The target is a fucolectin-4-like protein from Neobatrachia, possibly a single domain of it.

Target sequence: MALLTSLLLLGFLALTQAQTPGCSLQSGVNDLALNGVASQISDLQLPTMGYAKNAIDDVKDTTYKDGSCTHTTKTPNPWWQVDLQQVYSISKVIITNRLDCCSDRLLGAQVRIGNSPDNNNPVCGTVTSLASATLPFCCNGMVGQYISVVIPGRSEYLTLCEVEVYGDRVKGCH

Starting nanobody, numbered sequentially along the chain: QVQLVESGGGLVQVGGSLRLSCVVSGSVFGNSRLGWYRQAPGKRREMVADISYYGRTYYAGSVKGRFTISRDNAKKTSYLQMNNVKPEDTGVYYCRLLSYDDYWGQGTQVTVSS

Predicted starting complex, target first:
């Protein structure tokens, strides 16, 4: 149900408050991505190593040259993905964007969640604001093993300094 | 073969200090980051501190201001200086080398006693 899409109040209530708080998290919830396997379409290696696993190491340093961010080469529809190794119900994804340069490159990126490794799973959310390096997405229990970040429809670099994934195991699944 | 060997763990009293060392052997070192992680019984492994090749540091909120990570690139060594330790700092501390491949040490036990 799209509370934020109410015709009468959407423009004021949804915009003034919905931009600030993301999904709340219970205390002690673990980032599922930390034990996942990350990949991306291509790696920028020089001058700093932009490996896909840099987004899942719990280091949220937003300065690319410190070596804690991913970086693809410039390519059409660039993507990054984590395989969580099992199926989860995903409540929240948080992206930490680069701030030392080029943060606008992430505008229009999509967070996708599903069971296919092909990066075409359903969209949880889209980057529409760069007011903060920390970009939360409420995924409302979308079920998947694969979390991806994709910039569709153009050639671009994809840089992610951290991707956190929160959720629960799906009952009866392994 | 890349190996990481931690040392310096042991028993320390609340409020005390301890210094951990991690020596990296083998041919991989380059622009690698070095990290320290810890795991208490029944809990997930958590990042404690990270240091870039060029010396930029990053800390978990629970240890910021109390722990200091450093590195000596000539000696291929990372250090974790633990000051003003608390009971919640008890756990196995692991060194991590973040390069193309992911390397972990065997762990060293730190136990904080009252």
């Amino acid at each position: 149900m799209a509370l934020l899409t109410s015709l009468l109040l959407l423009g004021f209530l949804a915009l003034t408050q919905a931009q600030t708080p993301g999904c709340s998290l219970q205390s002690g919830v673990n980032d599922l991505a930390l034990n996942g396997v990350a990949s991306q379409i291509s790696d920028l290696q020089l001058p700093t190593m932009g490996y896909a696993k840099n987004a899942i190491d719990d280091v949220k340093d937003t300065t690319y040259k410190d070596g804690s961010c991913t970086h693809t080469t410039k390519t059409p529809n660039p993507w990054w993905q984590v395989d969580l190794q099992q199926v989860y119900s995903i409540s929240k994804v948080i992206i930490t964007n680069r701030l030392d340069c080029c943060s606008d490159r992430l505008l229009g990126a999509q967070v996708r969640i599903g069971n296919s490794p092909d990066n075409n799973n359903p969209v949880c959310g889209t980057v529409t604001s760069l007011a903060s390096a920390t970009l939360p997405f409420c995924c409302n229990g979308m079920v998947g093993q694969y979390i991806s970040v994709v910039i569709p429809g153009r050639s671009e670099y994809l840089t992610l300094c951290e991707v956190e994934v929160y959720g629960d195991r799906v009952k009866g699944c392994h | 073969q890349v190996q990481l060997v931690e040392s310096g763990g042991g028993l320390v009293q609340v409020g005390g200090s301890l210094r951990l060392s991690c020596v990296v052997s083998g041919s991989v070192f380059g622009n690698s980051r070095l990290g320290w992680y810890r795991q208490a019984p029944g809990k997930r492994r958590e990042m404690v501190a990270d240091i870039s090749y060029y010396g930029r540091t990053y800390y978990a909120g629970s240890v910021k201001g109390r722990f200091t990570i450093s590195r000596d690139n000539a000696k291929k060594t990372s250090y974790l200086q633990m000051n003003n330790v608390k009971p919640e700092d008890t756990g196995v501390y692991y060194c991590r080398l973040l390069s193309y491949d992911d390397y972990w040490g065997q762990g060293t036990q730190v136990t904080v006693s009252s």

All structures and effects here come from computer predictions, and none has been confirmed by experiment.

## Step 1: Position 102

The nanobody's D102, in CDR3, only grazes the target's K53. What does D102->N do?

Result: The substitution is computed to be unfavorable, and the model finds no reliable docking arrangement. Asparagine keeps the shape but drops the charge, so attraction to the lysine may matter even at this loose contact.

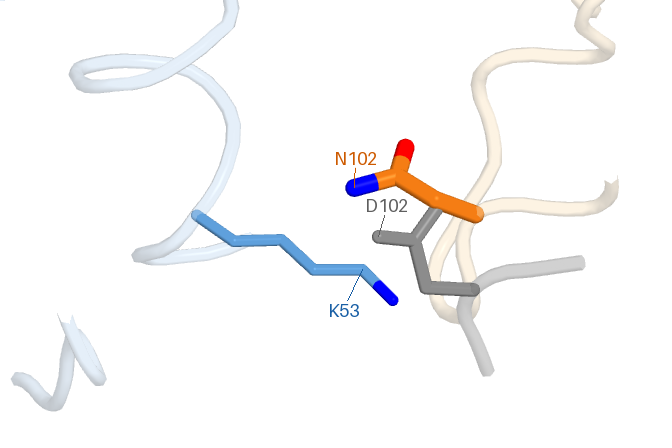
D102->N beside K53, with the old side chain in gray, the new one in orange and target residues in blue. Dashes in these pictures mark polar contacts in a single prediction; the text follows the consensus of the predictions, so the two can differ.

## Step 2: Positions 33 and 99

In CDR1, R33 forms a salt bridge with the target's D57, hydrogen-bonds to the G67 backbone and rests against G67 and S68. In CDR3, the backbone of S99 hydrogen-bonds to the target's K53. How do R33->Q and S99->Q fare together?

Result: The pair comes out behind in the prediction, with no dependable placement on the target. Glutamine cannot replace arginine's salt bridge, a plausible cause, though either substitution could be responsible.

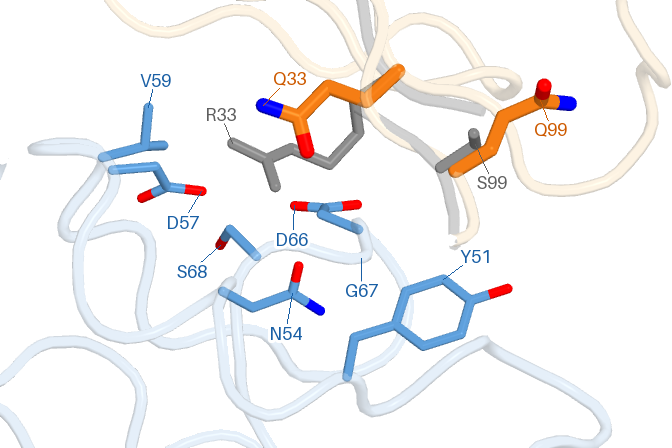
R33->Q and S99->Q overlaid on the earlier pose, with target residues including D57, G67 and S68.

## Step 3: Position 101

D101, in CDR3, hydrogen-bonds through its backbone to the target's K53. Does D101->N make a difference?

Result: It is predicted to be harmless but no real help, so the starting design remains the running best. N101 only brushes K53, suggesting that neither the bond nor the charge is decisive here.

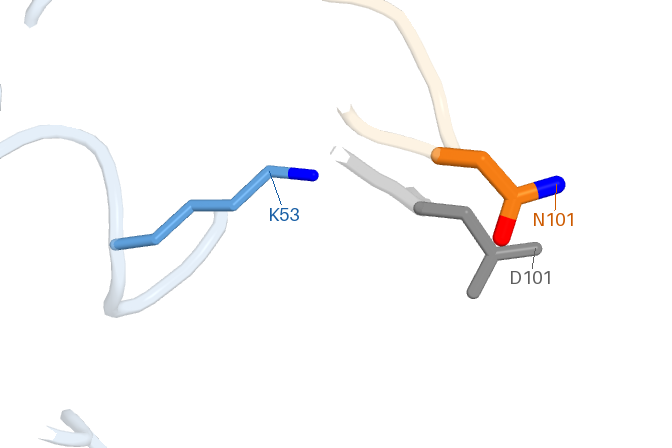
D101->N beside the target's K53.

## Step 4: Positions 99 and 100

The CDR3 residues S99 and Y100 both make backbone hydrogen bonds to the target's K53, and Y100 also leans on its Y51. What happens with S99->G and Y100->F?

Result: Together they are predicted to impair binding, and the complex becomes uncertain. Glycine may loosen the loop, while phenylalanine lacks tyrosine's hydroxyl; the two effects cannot be separated.

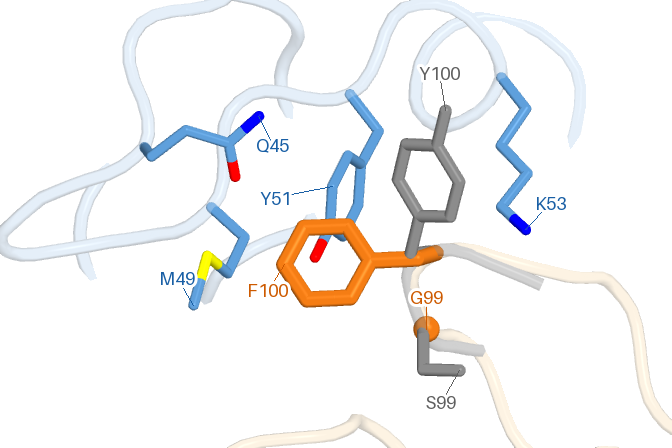
S99->G and Y100->F overlaid on the earlier pose, near Q45, M49, Y51 and K53.

## Step 5: Position 58

The ring of Y58, in CDR2, lies against the target's V59 and K60. How does Y58->N compare?

Result: This substitution is predicted to be harmful, leaving no convincing bound arrangement. A small amide probably cannot cover the valine and the lysine's hydrocarbon stem as the ring does.

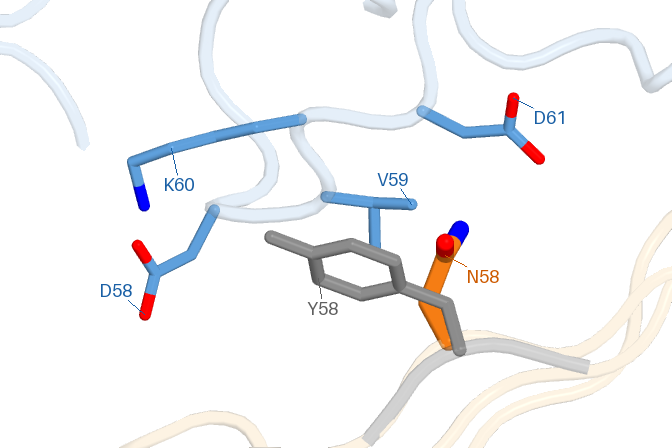
Y58->N overlaid on the earlier pose, with the target's D58, V59, K60 and D61.

## Step 6: Position 100

Y100 sits against the target's Y51 while its backbone bonds to K53. What is the effect of Y100->W?

Result: Tryptophan comes out behind in the prediction, and the model cannot dock the variant with confidence. The larger ring may be hard to accommodate beside Y51.

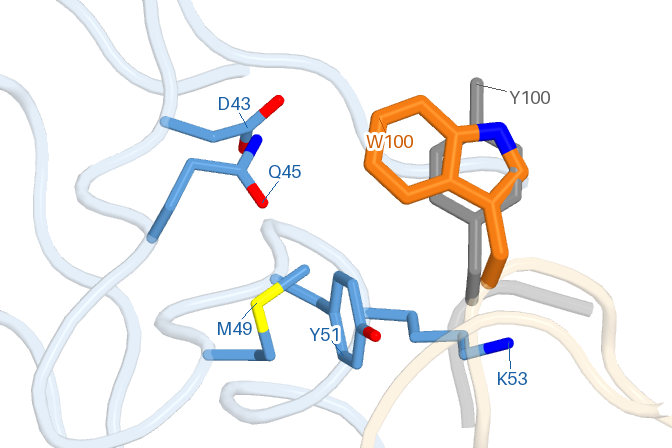
Y100->W among the target's D43, Q45, M49, Y51 and K53.

## Step 7: Positions 52 and 100

S52, in CDR2, touches the target's D66, and Y100 contacts its Y51 and K53. What follows from combining S52->N with Y100->E?

Result: The combination is predicted to improve binding and becomes the running best. N52 stays against D66 and adds a hydrogen bond to its backbone. E100 preserves the Y51 contact and the backbone bond to K53, and R33 gains a hydrogen bond to the target's N54. Asparagine's longer reach may help, as may a negative charge near K53, but neither can be credited alone.

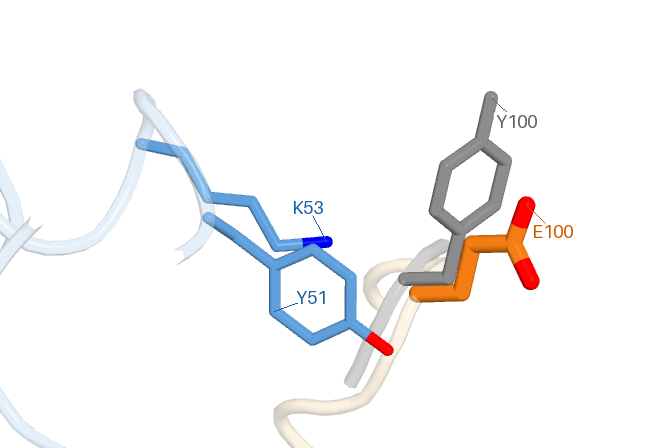
Y100->E with the target's Y51 and K53.

## Step 8: Position 58

In the running best, Y58 lies along the target's V59, K60 and D61. What does Y58->D bring?

Result: It is computed to be strongly unfavorable, with no trustworthy model of the complex. Aspartate might pair with K60, but it gives up the ring's broad surface and puts a like charge near D61, which probably costs more.

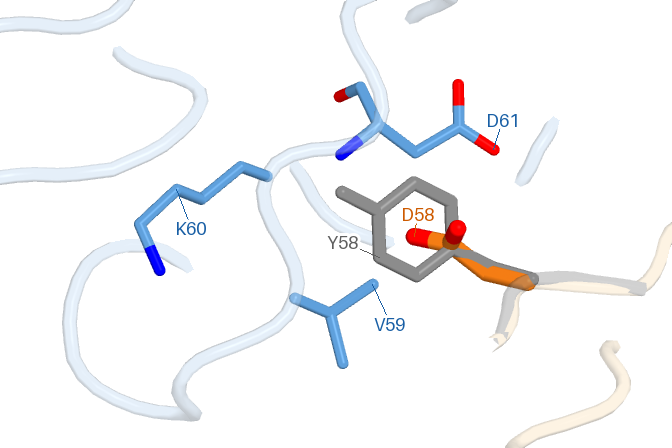
Y58->D overlaid on the earlier pose, beside V59, K60 and D61.

## Step 9: Position 99

S99 bonds to the target's K53 through its backbone. How does S99->A, which removes the side-chain hydroxyl, perform?

Result: Alanine comes out ahead in the prediction and joins the running best. The backbone bond survives, while R33 loses its bond to N54. These contacts do not explain the gain; perhaps alanine better suits the loop's shape.

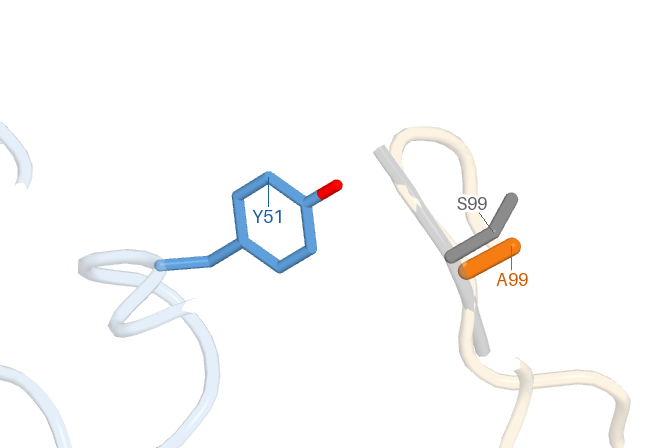
S99->A near the target's Y51.

## Step 10: Position 101

With N52, A99 and E100 in place, D101 only skims the target's K53. What does D101->N do in this setting?

Result: Here it is predicted to be helpful and is carried forward. N101 is just as loosely associated with K53, so the contacts offer no explanation. The loop now has acidic residues at 100 and 102, and neutralizing the one between them may ease repulsion. That would fit the lack of effect in step 3, when 100 was tyrosine.

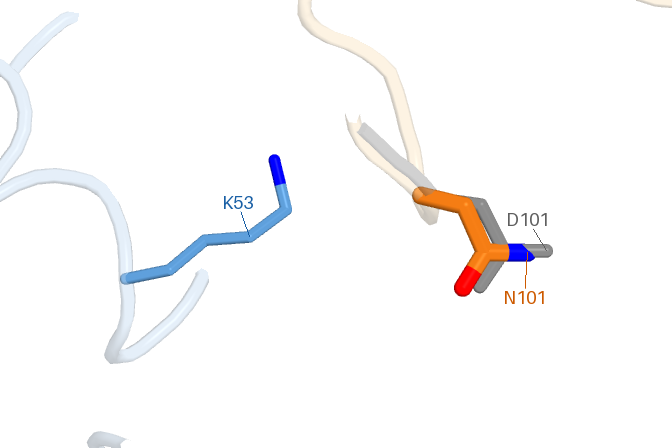
D101->N next to the target's K53.

## Step 11: Position 99

The backbone of A99 hydrogen-bonds to the target's K53. What happens when A99->S restores the original residue?

Result: The reversal is computed to be unfavorable, so alanine stays. S99 keeps the bond, and the backbones of E100 and N101 also bond to K53. However, D102 loses its packing and salt bridge with K53, and the framework's R44 loses a salt bridge with the target's D58. Those charge pairs may be worth more than the added hydrogen bonds.

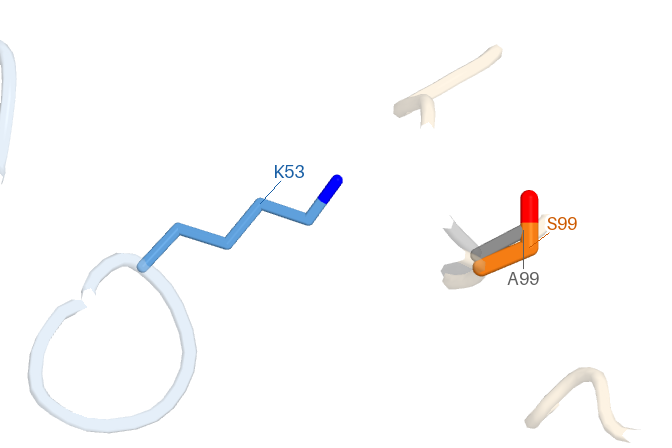
A99->S with the target's K53.

## Step 12: Position 96

R96, at the base of CDR3, has only marginal contact with the target's D57. How does the charge reversal R96->D fare?

Result: It is predicted to impair binding severely, and no reliable docking emerges. Aspartate likely repels D57, though arginine may also support the nanobody's own loop.

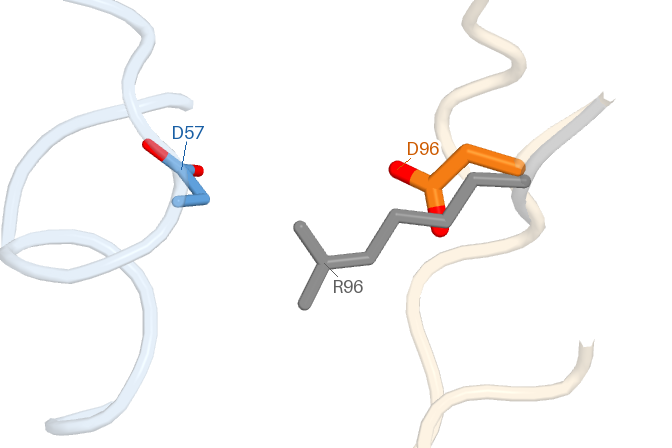
R96->D overlaid on the earlier pose, beside D57.

## Step 13: Position 33

R33 forms a salt bridge with the target's D57 and nestles against G67 and S68. What is the effect of R33->T?

Result: The variant comes out far behind in the prediction, without a credible bound position. Threonine is short and neutral, so it presumably supplies neither the reach nor the charge. This isolates the importance of R33, which step 2 could only suggest.

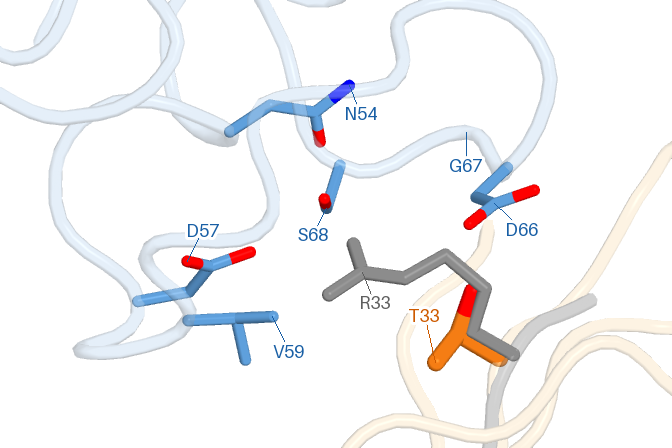
R33->T overlaid on the earlier pose, with target residues including D57, G67 and S68.

## Step 14: Position 58

Y58 spans the target's V59, K60 and D61. How does another aromatic residue, Y58->W, compare?

Result: Tryptophan is predicted to be very harmful, and the binder's placement becomes uncertain. With smaller polar residues also falling behind, this site seems to favor tyrosine's particular size and shape, possibly along with its hydroxyl.

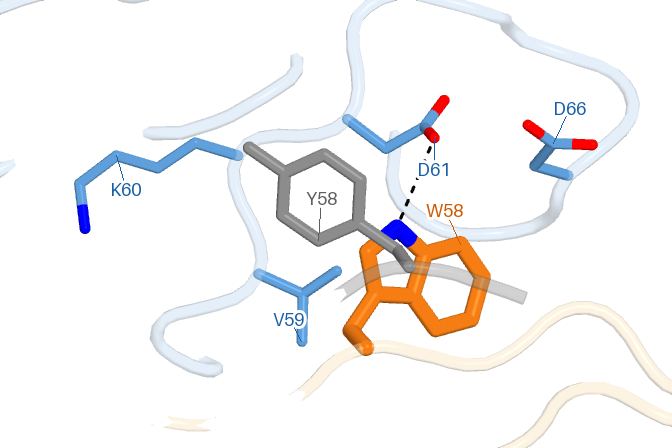
Y58->W among the target's V59, K60, D61 and D66.

## Step 15: Positions 50 and 96

D50, in CDR2, rests against the target's V59, while R96 lightly touches its D57. What do D50->L and R96->K do together?

Result: The pair is computed to be strongly unfavorable. L50 still meets V59, but K96 has no stable target contact. R33 gains hydrogen bonds to N54 and S68, and N52 gains one to the K65 backbone. Meanwhile, R33 stops packing against S68, and the framework loses both Y37's bond to the D57 backbone and R44's contact with N30. The interface appears to shift at the framework's expense, though neither substitution can be singled out.

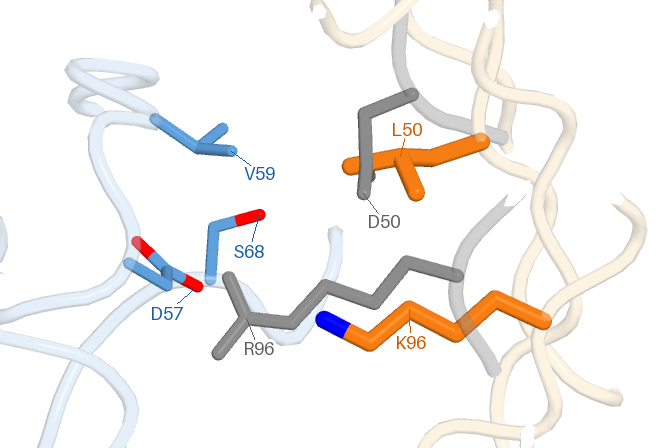
D50->L and R96->K with the target's D57, V59 and S68.

## What this target wants

The overall best is the design from step 10, carrying S52->N, S99->A, Y100->E and D101->N. It comes out far ahead of the start in the prediction, with a confidently modelled interface.

Final sequence: QVQLVESGGGLVQVGGSLRLSCVVSGSVFGNSRLGWYRQAPGKRREMVADINYYGRTYYAGSVKGRFTISRDNAKKTSYLQMNNVKPEDTGVYYCRLLAENDYWGQGTQVTVSS

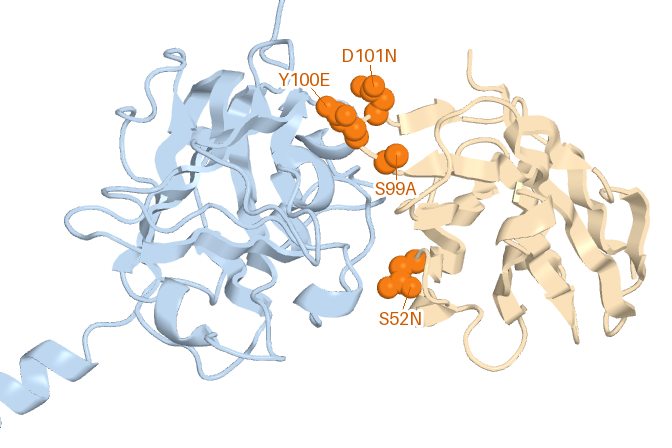
The final complex, with the target in pale blue, the binder in pale orange and side chains that differ from the start as orange spheres.

The predictions favor positive charge facing the target's acidic residues: the binder's R33 pairs with D57, with R96 nearby, while R44 pairs with D58 and R56 with D66. They also favor tyrosine at binder position 58, lying across the target's V59 to D61. The binder's Y37, M47, D50 and L98 complete the contacts around D57 to V59, although none was varied alone.

Around the target's K53, the favored CDR3 has a small alanine at 99, a neutral asparagine at 101 and a negative aspartate at 102. Glutamate at 100, against the target's Y51, and asparagine at 52, bonding to the D66 backbone, are supported as a pair.

The predictions argue against shortening and neutralizing R33, making 96 acidic, removing the charge at 102, putting tryptophan at 58 or 100, trading Y58 for a small polar residue, or combining leucine at 50 with lysine at 96. They also disfavor gaining hydrogen bonds at the cost of established salt bridges and framework contacts.